# Nanobody replacements at the surface of a Chlamydiota nicotinamidase

The target was a nicotinamidase from Chlamydiota, of the enzyme family that converts nicotinamide to nicotinic acid.

Target sequence: MKALLIVDMENDFMPTGRLGVAGADEIIPIINHLSEQFSIVLACLDFHPKNHVSFASNHPGRKIGDVIEIGGIKQILWPEHCIENAYGSEIVKGLRKEKIAAYFYKGWDPEIDSYSAFFDNARKKDTGLQKYLRSKGITEIYLAGIATEYCVLYSALDAIELGFSAFVIEDACRAINLHPDDEKKALASMKEKGVIITNSLQVEQSL

Starting nanobody: EVQLVESGGGVVQPGGSLRLSCVASRIDFDLLRMAWYRQTPGNQRDWLATITLGDYTRYADSVKGRFTVSRDNAKNTVYLQMNSLRPEDTALYYCRDMNLNYWGQGTLVTVSS

Here is the predicted structure of the unmutated complex.
């Protein structure tokens, strides 16, 4: 059985949001069309407390883009974004929500960031996504959303490690590209690990 | 089908205490992120408290220190212990399953002398 996982289509990732991603608004109609083709549609959301360790504002003397070490794990410092129970963490208005069967929240522990839809970055706490997928007999996960080289990448790789087939719908993803080639490197890494890179037209034809 | 049923509401004097219960049915309760909200007439529902997997809790500033959320997975129940109640706590109280986006019907709390 196949599911669409919509990754981080939240207001703060839209071009005008606190961690705005170029072209993020352009994938909304693509994802809406994809959602009509899947019997099971899921969403994951960044959902951070105000004191979250990933926010540069919580580290005196540090700036956005700095890389620090927290508990032996490298942490990029981000702008404040996707604050729990606030506008920035709400799914964007233009996205069709009636098809979304379940929501999975990541990054809520103030002491550890979570890029993957499955686990925190220390792999200590899970979101419940794995158990949900198995309970529904889902074996193939199609990923769309933001950002290609972060939450999409980490989610796709965790899916492969957990024994799922993972498909990344490239034209329905957008990248931050802190460095110019970050998206290209992420896609190459995903292919190397067994993730299938596809596009929305190919998905429509194969379903 | 998920059903959430709140109970424990009632009339209490200022400074008093109440314990609300939310019983969930037909779900894998130990995987749920559960939250409490309240609503006064003509207003949107206000978030109060969340309890996650592994019993991690978060509170709105307006209730921090007075309200405590807890869960009993064997009974599929979430609790809201409300202490030091004030007249402004008068509201309809709802529990919510944040993963499946289901709401209960609500239980009324009235704080008056």
């Amino acid at each position: 059985m196949k599911a669409l996982l919509i990754v981080d289509m939240e207001n703060d990732f839209m071009p005008t949001g606190r961690l705005g991603v170029a072209g993020a608004d352009e994938i909304i109609p693509i994802i809406n069309h994809l959602s009509e083709q899947f019997s099971i549609v899921l969403a994951c959301l960044d959902f951070h407390p105000k004191n979250h360790v990933s926010f540069a504002s919580n580290h005196p003397g540090r700036k956005i883009g700095d890389v620090i070490e927290i508990g032996g794990i490298k942490q990029i410092l981000w702008p404040e974004h996707c604050i729990e129970n606030a506008y920035g963490s709400e799914i964007v208005k233009g996205l069709r929500k009636e098809k979304i069967a379940a929501y999975f929240y990541k990054g809520w522990d103030p002491e550890i960031d979570s890029y993957s839809a499955f686990f925190d970055n220390a792999r200590k706490k899970d979101t419940g996504l794995q158990k949900y997928l198995r309970s529904k007999g889902i074996t193939e996960i199609y990923l769309a959303g933001i950002a290609t080289e972060y939450c999409v990448l980490y989610s796709a790789l965790d899916a492969i490690e957990l024994g799922f087939s993972a498909f990344v719908i490239e034209d329905a993803c957008r990248a931050i590209n802190l460095h110019p080639d970050d998206e290209k490197k992420a896609l190459a890494s995903m292919k190397e690990k067994g993730v299938i890179i596809t596009n929305s037209l190919q998905v429509e034809q194969s379903l | 089908e998920v059903q959430l049923v709140e109970s424990g509401g009632g009339v209490v004097q200022p400074g008093g205490s109440l314990r609300l219960s939310c019983v969930a049915s037909r779900i894998d309760f130990d995987l749920l992120r559960m939250a409490w909200y309240r609503q006064t007439p003509g207003n949107q529902r206000d978030w109060l408290a969340t309890i996650t997997l592994g019993d991690y809790t978060r509170y709105a500033d307006s209730v921090k220190g007075r309200f405590t959320v807890s869960r009993d997975n064997a009974k599929n129940t979430v609790y809201l212990q409300m202490n030091s109640l004030r007249p402004e706590d008068t509201a309809l109280y709802y529990c919510r399953d944040m993963n499946l986006n289901y709401w209960g019907q609500g239980t009324l709390v009235t704080v008056s002398s």

Residues are numbered sequentially along each chain, not by an antibody scheme. The target's site comprised strands bearing F47, Y103 and Y105, loops bearing E84, W108 and D126, and a helix bearing K131 and Y132.

All structures and binding outcomes here were computed, not measured. Each design was built from, and compared with, the best so far, called the incumbent.

## T52G

Predicted affinity fell with T52G. The binder's T52, in CDR2, had rested against target W108, which glycine hardly reached. Binder T50, L53 and Y56 gained contacts, but apparently these did not make up for removing a side chain beside the indole ring.

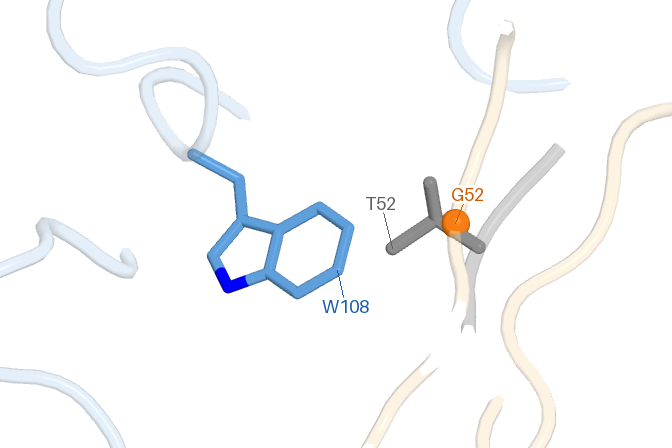
T52G beside target W108, with the old side chain in gray, the new in orange and target residues in blue. Only one of the repeated predictions is pictured each time, with dashes for its possible hydrogen bonds; the text goes by what most predictions agree on, which may be fewer bonds.

## L53G/R58K

This CDR2 pair was predicted to bind much more weakly. Binder L53 had only grazed the target, whereas R58 had formed a salt bridge with target E84. Lysine keeps the charge but has less reach, and glycine loosens a loop. Either could explain why no reliable binding arrangement emerged.

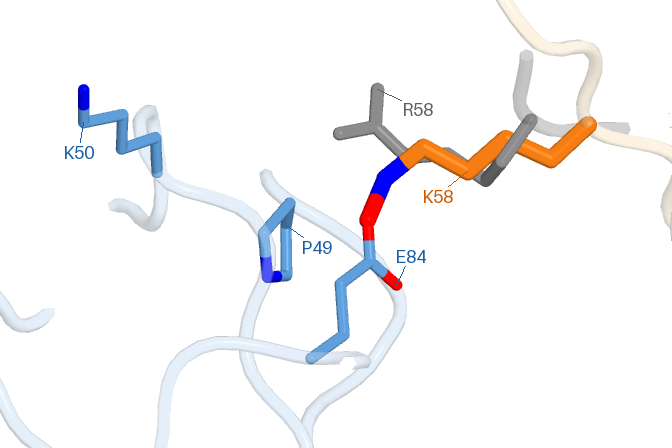
R58K near target P49, K50 and E84.

## Y56W/L100V

Y56W/L100V was far inferior by the score, and the model could not place it confidently. Binder Y56 had lain against target W108 and P110, while L100, in CDR3, had brushed A101, A102 and Y132 of the target. The larger ring, valine's branch close to the backbone, or both may have fitted poorly.

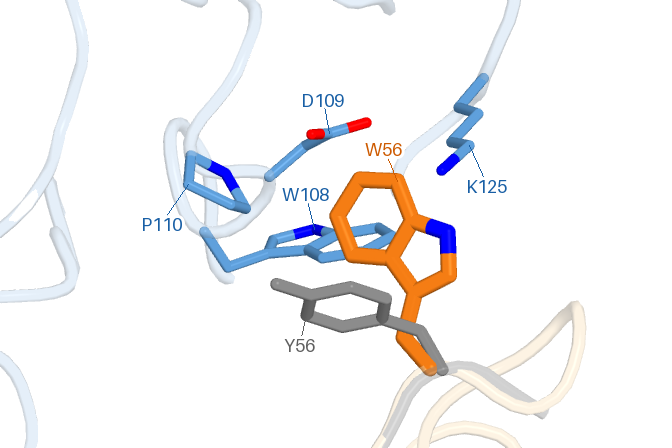
Y56W, overlaid on the incumbent's pose, near target W108, P110 and K125.

## N99E

With N99E, predicted affinity dropped sharply. The binder's N99, in CDR3, had hydrogen-bonded to the backbone of target Y103 through both its main chain and its side chain. Glutamate is longer, charged and lacks an amide donor, which may explain why its position was unresolved, along with the rest of the interface.

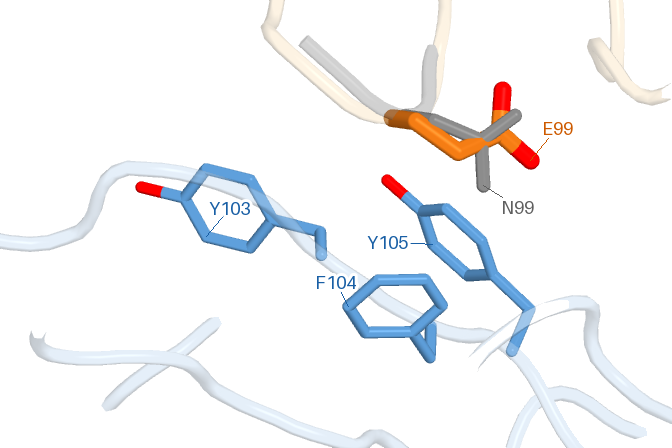
N99E, overlaid on the incumbent's pose, beside target Y103, F104 and Y105.

## L53R/N99L

The L53R/N99L design was predicted to bind more weakly. Binder R53 gained a salt bridge with target D126. Binder L99 met target A102 and F104 and kept the main-chain bond to Y103, but lost the side-chain bond. The binder's M98 also lost its backbone bond to target Y105. Those losses may have outweighed the gains, though neither replacement was tested alone.

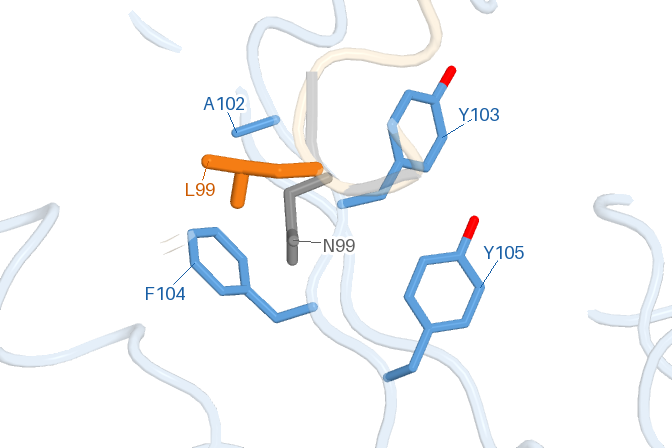
N99L among target A102, Y103, F104 and Y105.

## Y56F

Y56F was predicted to be harmless. The binder's ring stayed against target W108 and exchanged P110 for K125, suggesting that the tyrosine hydroxyl contributed little. The starting design remained the incumbent.

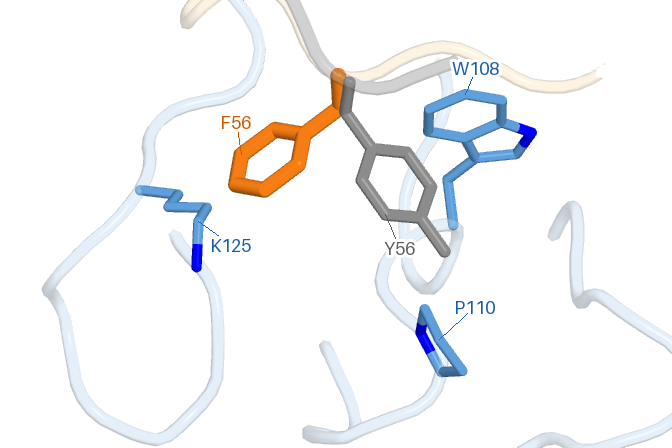
Y56F near target W108, P110 and K125.

## D30Y/N101R

Predicted affinity rose with D30Y/N101R, and both replacements were carried forward. In CDR1, binder position 30 traded a salt bridge with target K131 for packing against it. In CDR3, R101 kept asparagine's contact with target Y103, and its longer side chain added a hydrogen bond to Y105. Binder T50 and R58 also settled against target W108 as Y56 left it. The gain could not be assigned to either replacement.

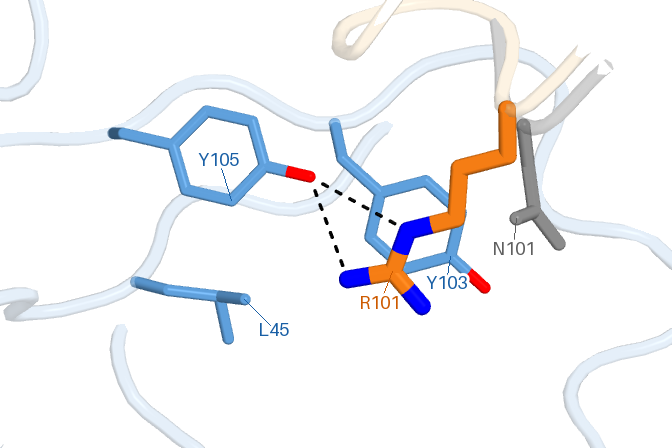
N101R beside target L45, Y103 and Y105.

## L53N

L53N was predicted to bind more tightly and became the incumbent. The binder's leucine had only skimmed target D126, whereas asparagine hydrogen-bonded to it. An amide plausibly suits this acidic loop residue better than a hydrocarbon does. Elsewhere, the binder's framework Y37 gained a hydrogen bond to target N85, and binder L31 displaced Y30 as the contact with target K131.

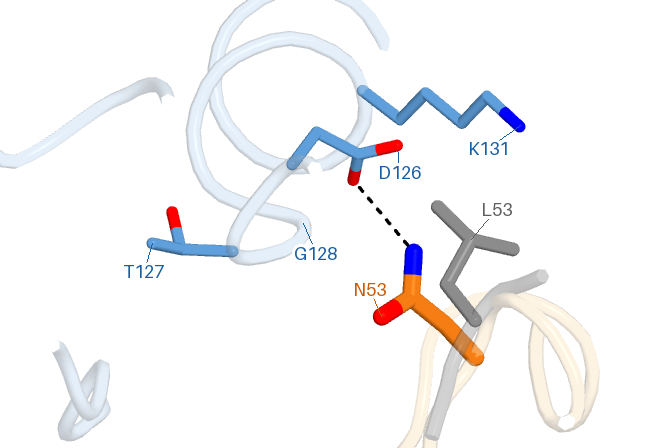
L53N near target D126, T127, G128 and K131.

## R33L

R33L was predicted to be harmful. Binder R33, in CDR1, had spanned target Y105 and W108, but leucine reached only Y105, and the bond from binder N53 to target D126 disappeared. Arginine's long chain and flat, charged tip pair well with aromatic rings, which probably mattered here.

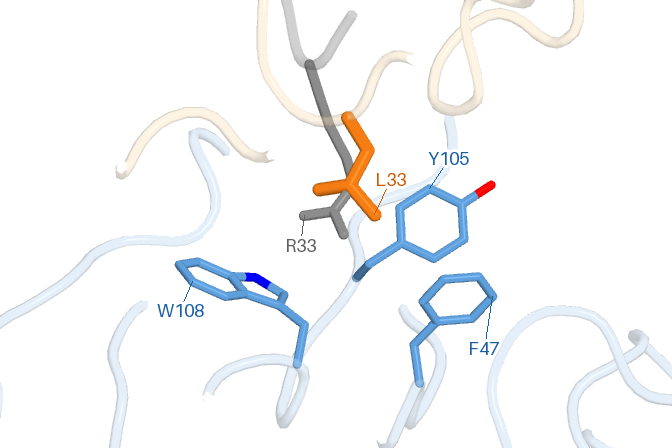
R33L near target F47, Y105 and W108.

## Y56S/L100I

Predicted affinity was far lower for Y56S/L100I, which yielded no trustworthy pose. In the incumbent, binder Y56 had leaned on target K125, and L100 on target A102. Serine removed the ring, while isoleucine, like valine earlier, put a branch next to the CDR3 backbone. This design could not separate the two effects.

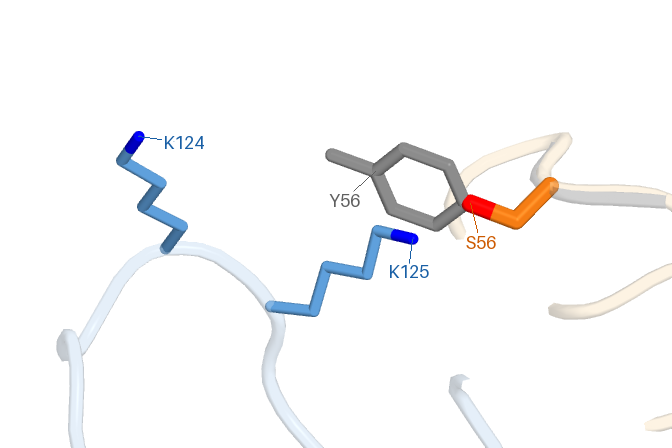
Y56S, overlaid on the incumbent's pose, near target K124 and K125.

## T50F/L100F

By the score, T50F/L100F was inferior. Binder F100 kept the contact with target A102 and added Y132. However, F50, in CDR2, made only glancing contact with target W108, where threonine had sat snugly. Binder R58 also left W108, and Y37 lost its bond to target N85. Extra bulk may have disturbed this region, though either replacement could have been responsible.

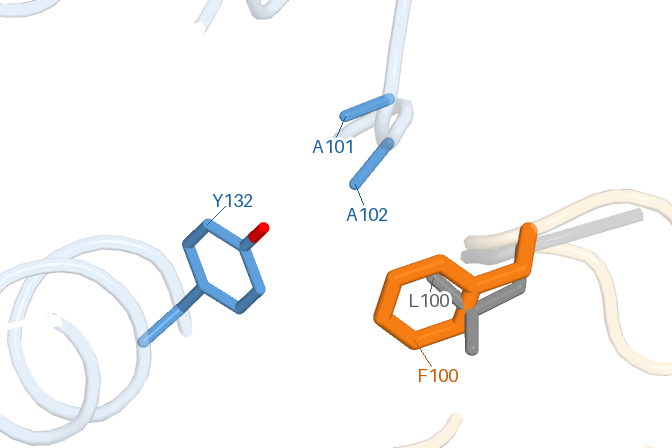
L100F beside target A101, A102 and Y132.

## Y56A

Y56A lowered predicted affinity. The binder gave up its packing against target K125 and kept only a faint contact with W108 at this position. A methyl group was probably too small to cover this part of the surface.

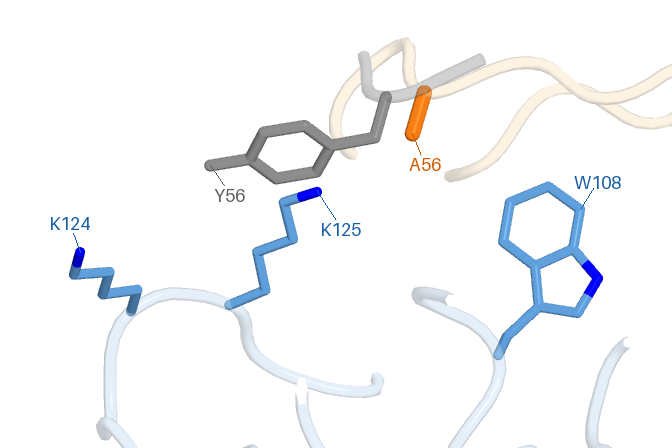
Y56A near target W108, K124 and K125.

## L32Y

L32Y was predicted to be helpful and was carried forward. Binder L32, in CDR1, had made no consistent contact, but tyrosine reached Y132 on the target helix, as did the neighbouring binder L31. This aromatic and hydrophobic cluster likely drove the gain, even though binder L100 drew away from target A102.

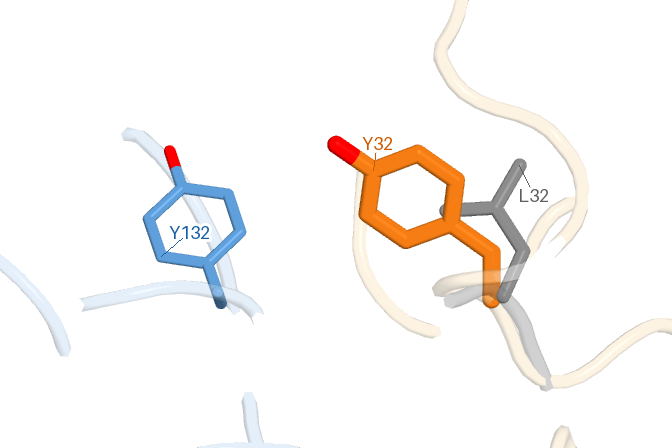
L32Y beside target Y132.

## Y32L/L100I

Predicted affinity fell steeply with Y32L/L100I, and no dependable pose remained. Reverting binder position 32 removed the ring that had met target Y132. Yet the previous incumbent had held a pose with L32 and differed from this design only at position 100. That implicated isoleucine. Since binder L100 made little contact, the cause may have been CDR3 shape.

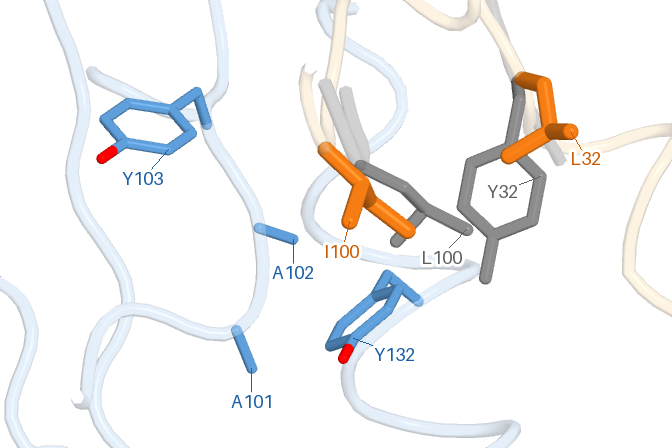
Y32L/L100I, overlaid on the incumbent's pose, near target A101, A102, Y103 and Y132.

## Y56T

Y56T left predicted affinity about level and was not adopted. Threonine only brushed target W108 and K125, where the binder's tyrosine had pressed against K125. A ring was evidently dispensable here, although the contacts did not explain why threonine was tolerated when alanine had not been.

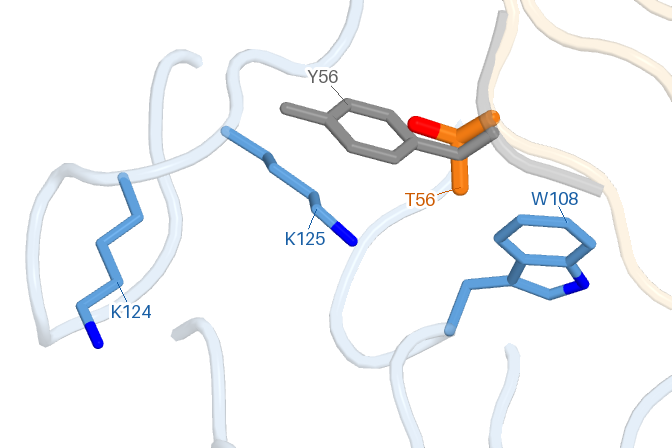
Y56T near target W108, K124 and K125.

## R101L

R101L was predicted to be neutral, so the incumbent kept arginine. Binder L101 still lay against target Y103 but could not hydrogen-bond to Y105, while binder L31 gained contact with target S135. Covering the Y103 ring seemed to matter more than charge or that hydrogen bond.

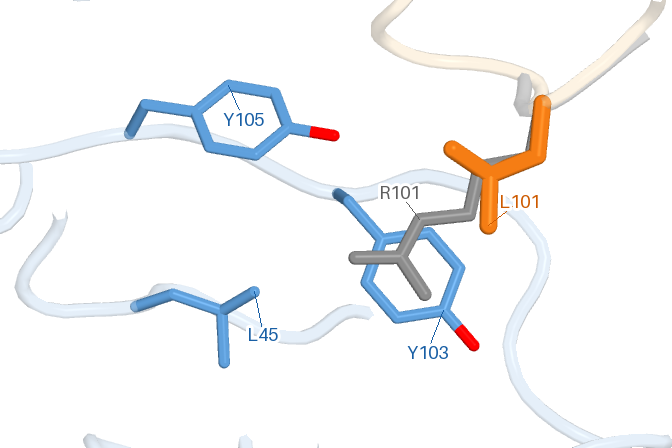
R101L beside target L45, Y103 and Y105.

## L31V

The L31V design was predicted to bind far more weakly. Binder L31 had contacted both K131 and Y132 on the target helix, and the shorter valine held neither. Contacts with target N85, W108 and K125 were also lost from binder Y37, T50 and Y56, respectively. Leucine's reach may therefore have helped seat the whole nanobody.

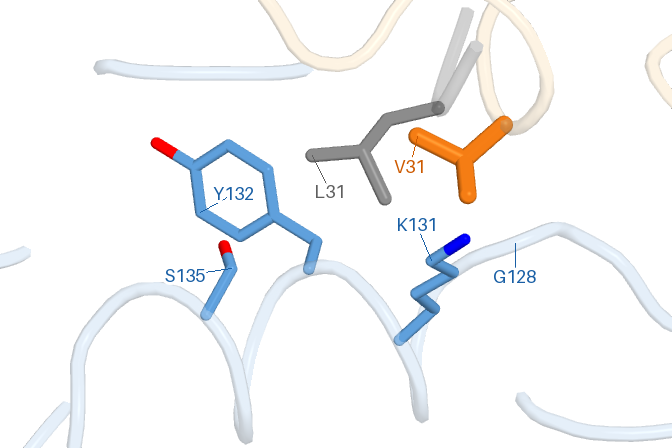
L31V near target G128, K131, Y132 and S135.

## R33H

R33H was predicted to be very harmful. Histidine still contacted target Y105 and W108, although binder Y37 lost its bond to target N85 and binder R58 left target P49. These changes did not readily explain so large a drop. Like leucine, histidine lacks arginine's length and dependable positive charge, so merely touching both rings may have been insufficient.

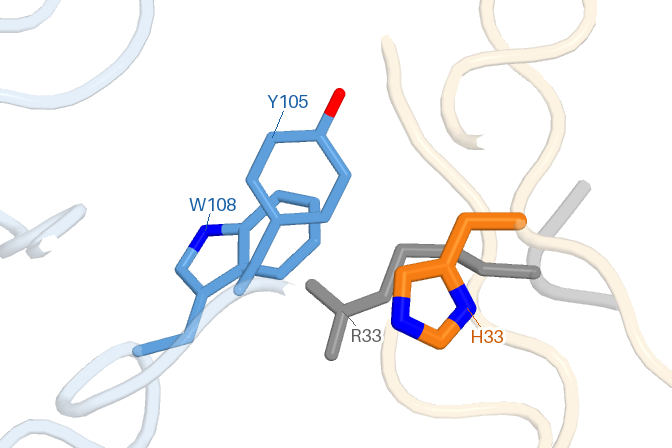
R33H beside target Y105 and W108.

## The resulting nanobody

The best design carried D30Y/L32Y/L53N/N101R. It was far superior to the starting nanobody by the score, and its interface was modelled with confidence.

Final sequence: EVQLVESGGGVVQPGGSLRLSCVASRIDFYLYRMAWYRQTPGNQRDWLATITNGDYTRYADSVKGRFTVSRDNAKNTVYLQMNSLRPEDTALYYCRDMNLRYWGQGTLVTVSS

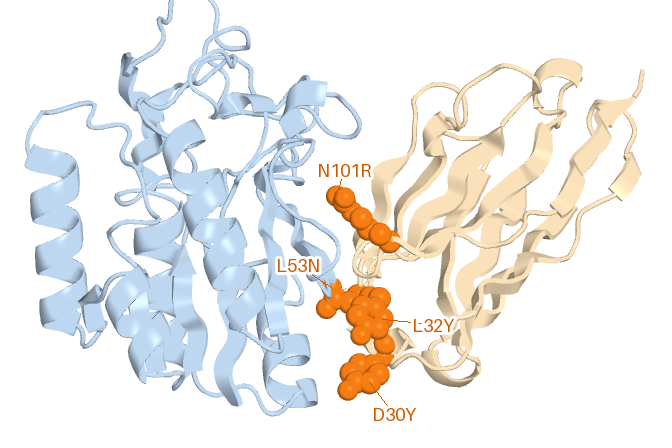
The final complex, with the target in pale blue, the binder in pale orange and side chains differing from the start as orange spheres.

## What this target wants from a binder

The predictions favored covering the target's aromatic residues while securing nearby polar groups. Along the strands, binder M98 lay against target F47 and Y105, and N99 supplied an amide to the backbone of target Y103. Binder position 101 covered that ring about equally well with arginine or leucine.

Around target W108, the preferred binder residues were arginine at 33 and threonine at 52, supported by T50 and by R58, which also paired with target E84. The helix favored leucine at binder position 31 and tyrosine at 32, while target D126 favored asparagine at 53. Binder position 56 accepted tyrosine, phenylalanine or threonine.

The predictions argued against shortening binder L31 or R33, glycine at 52, alanine at 56 and glutamate at 99. They also disfavored isoleucine at 100, and possibly valine, a reminder that a residue with few target contacts can still be hard to replace.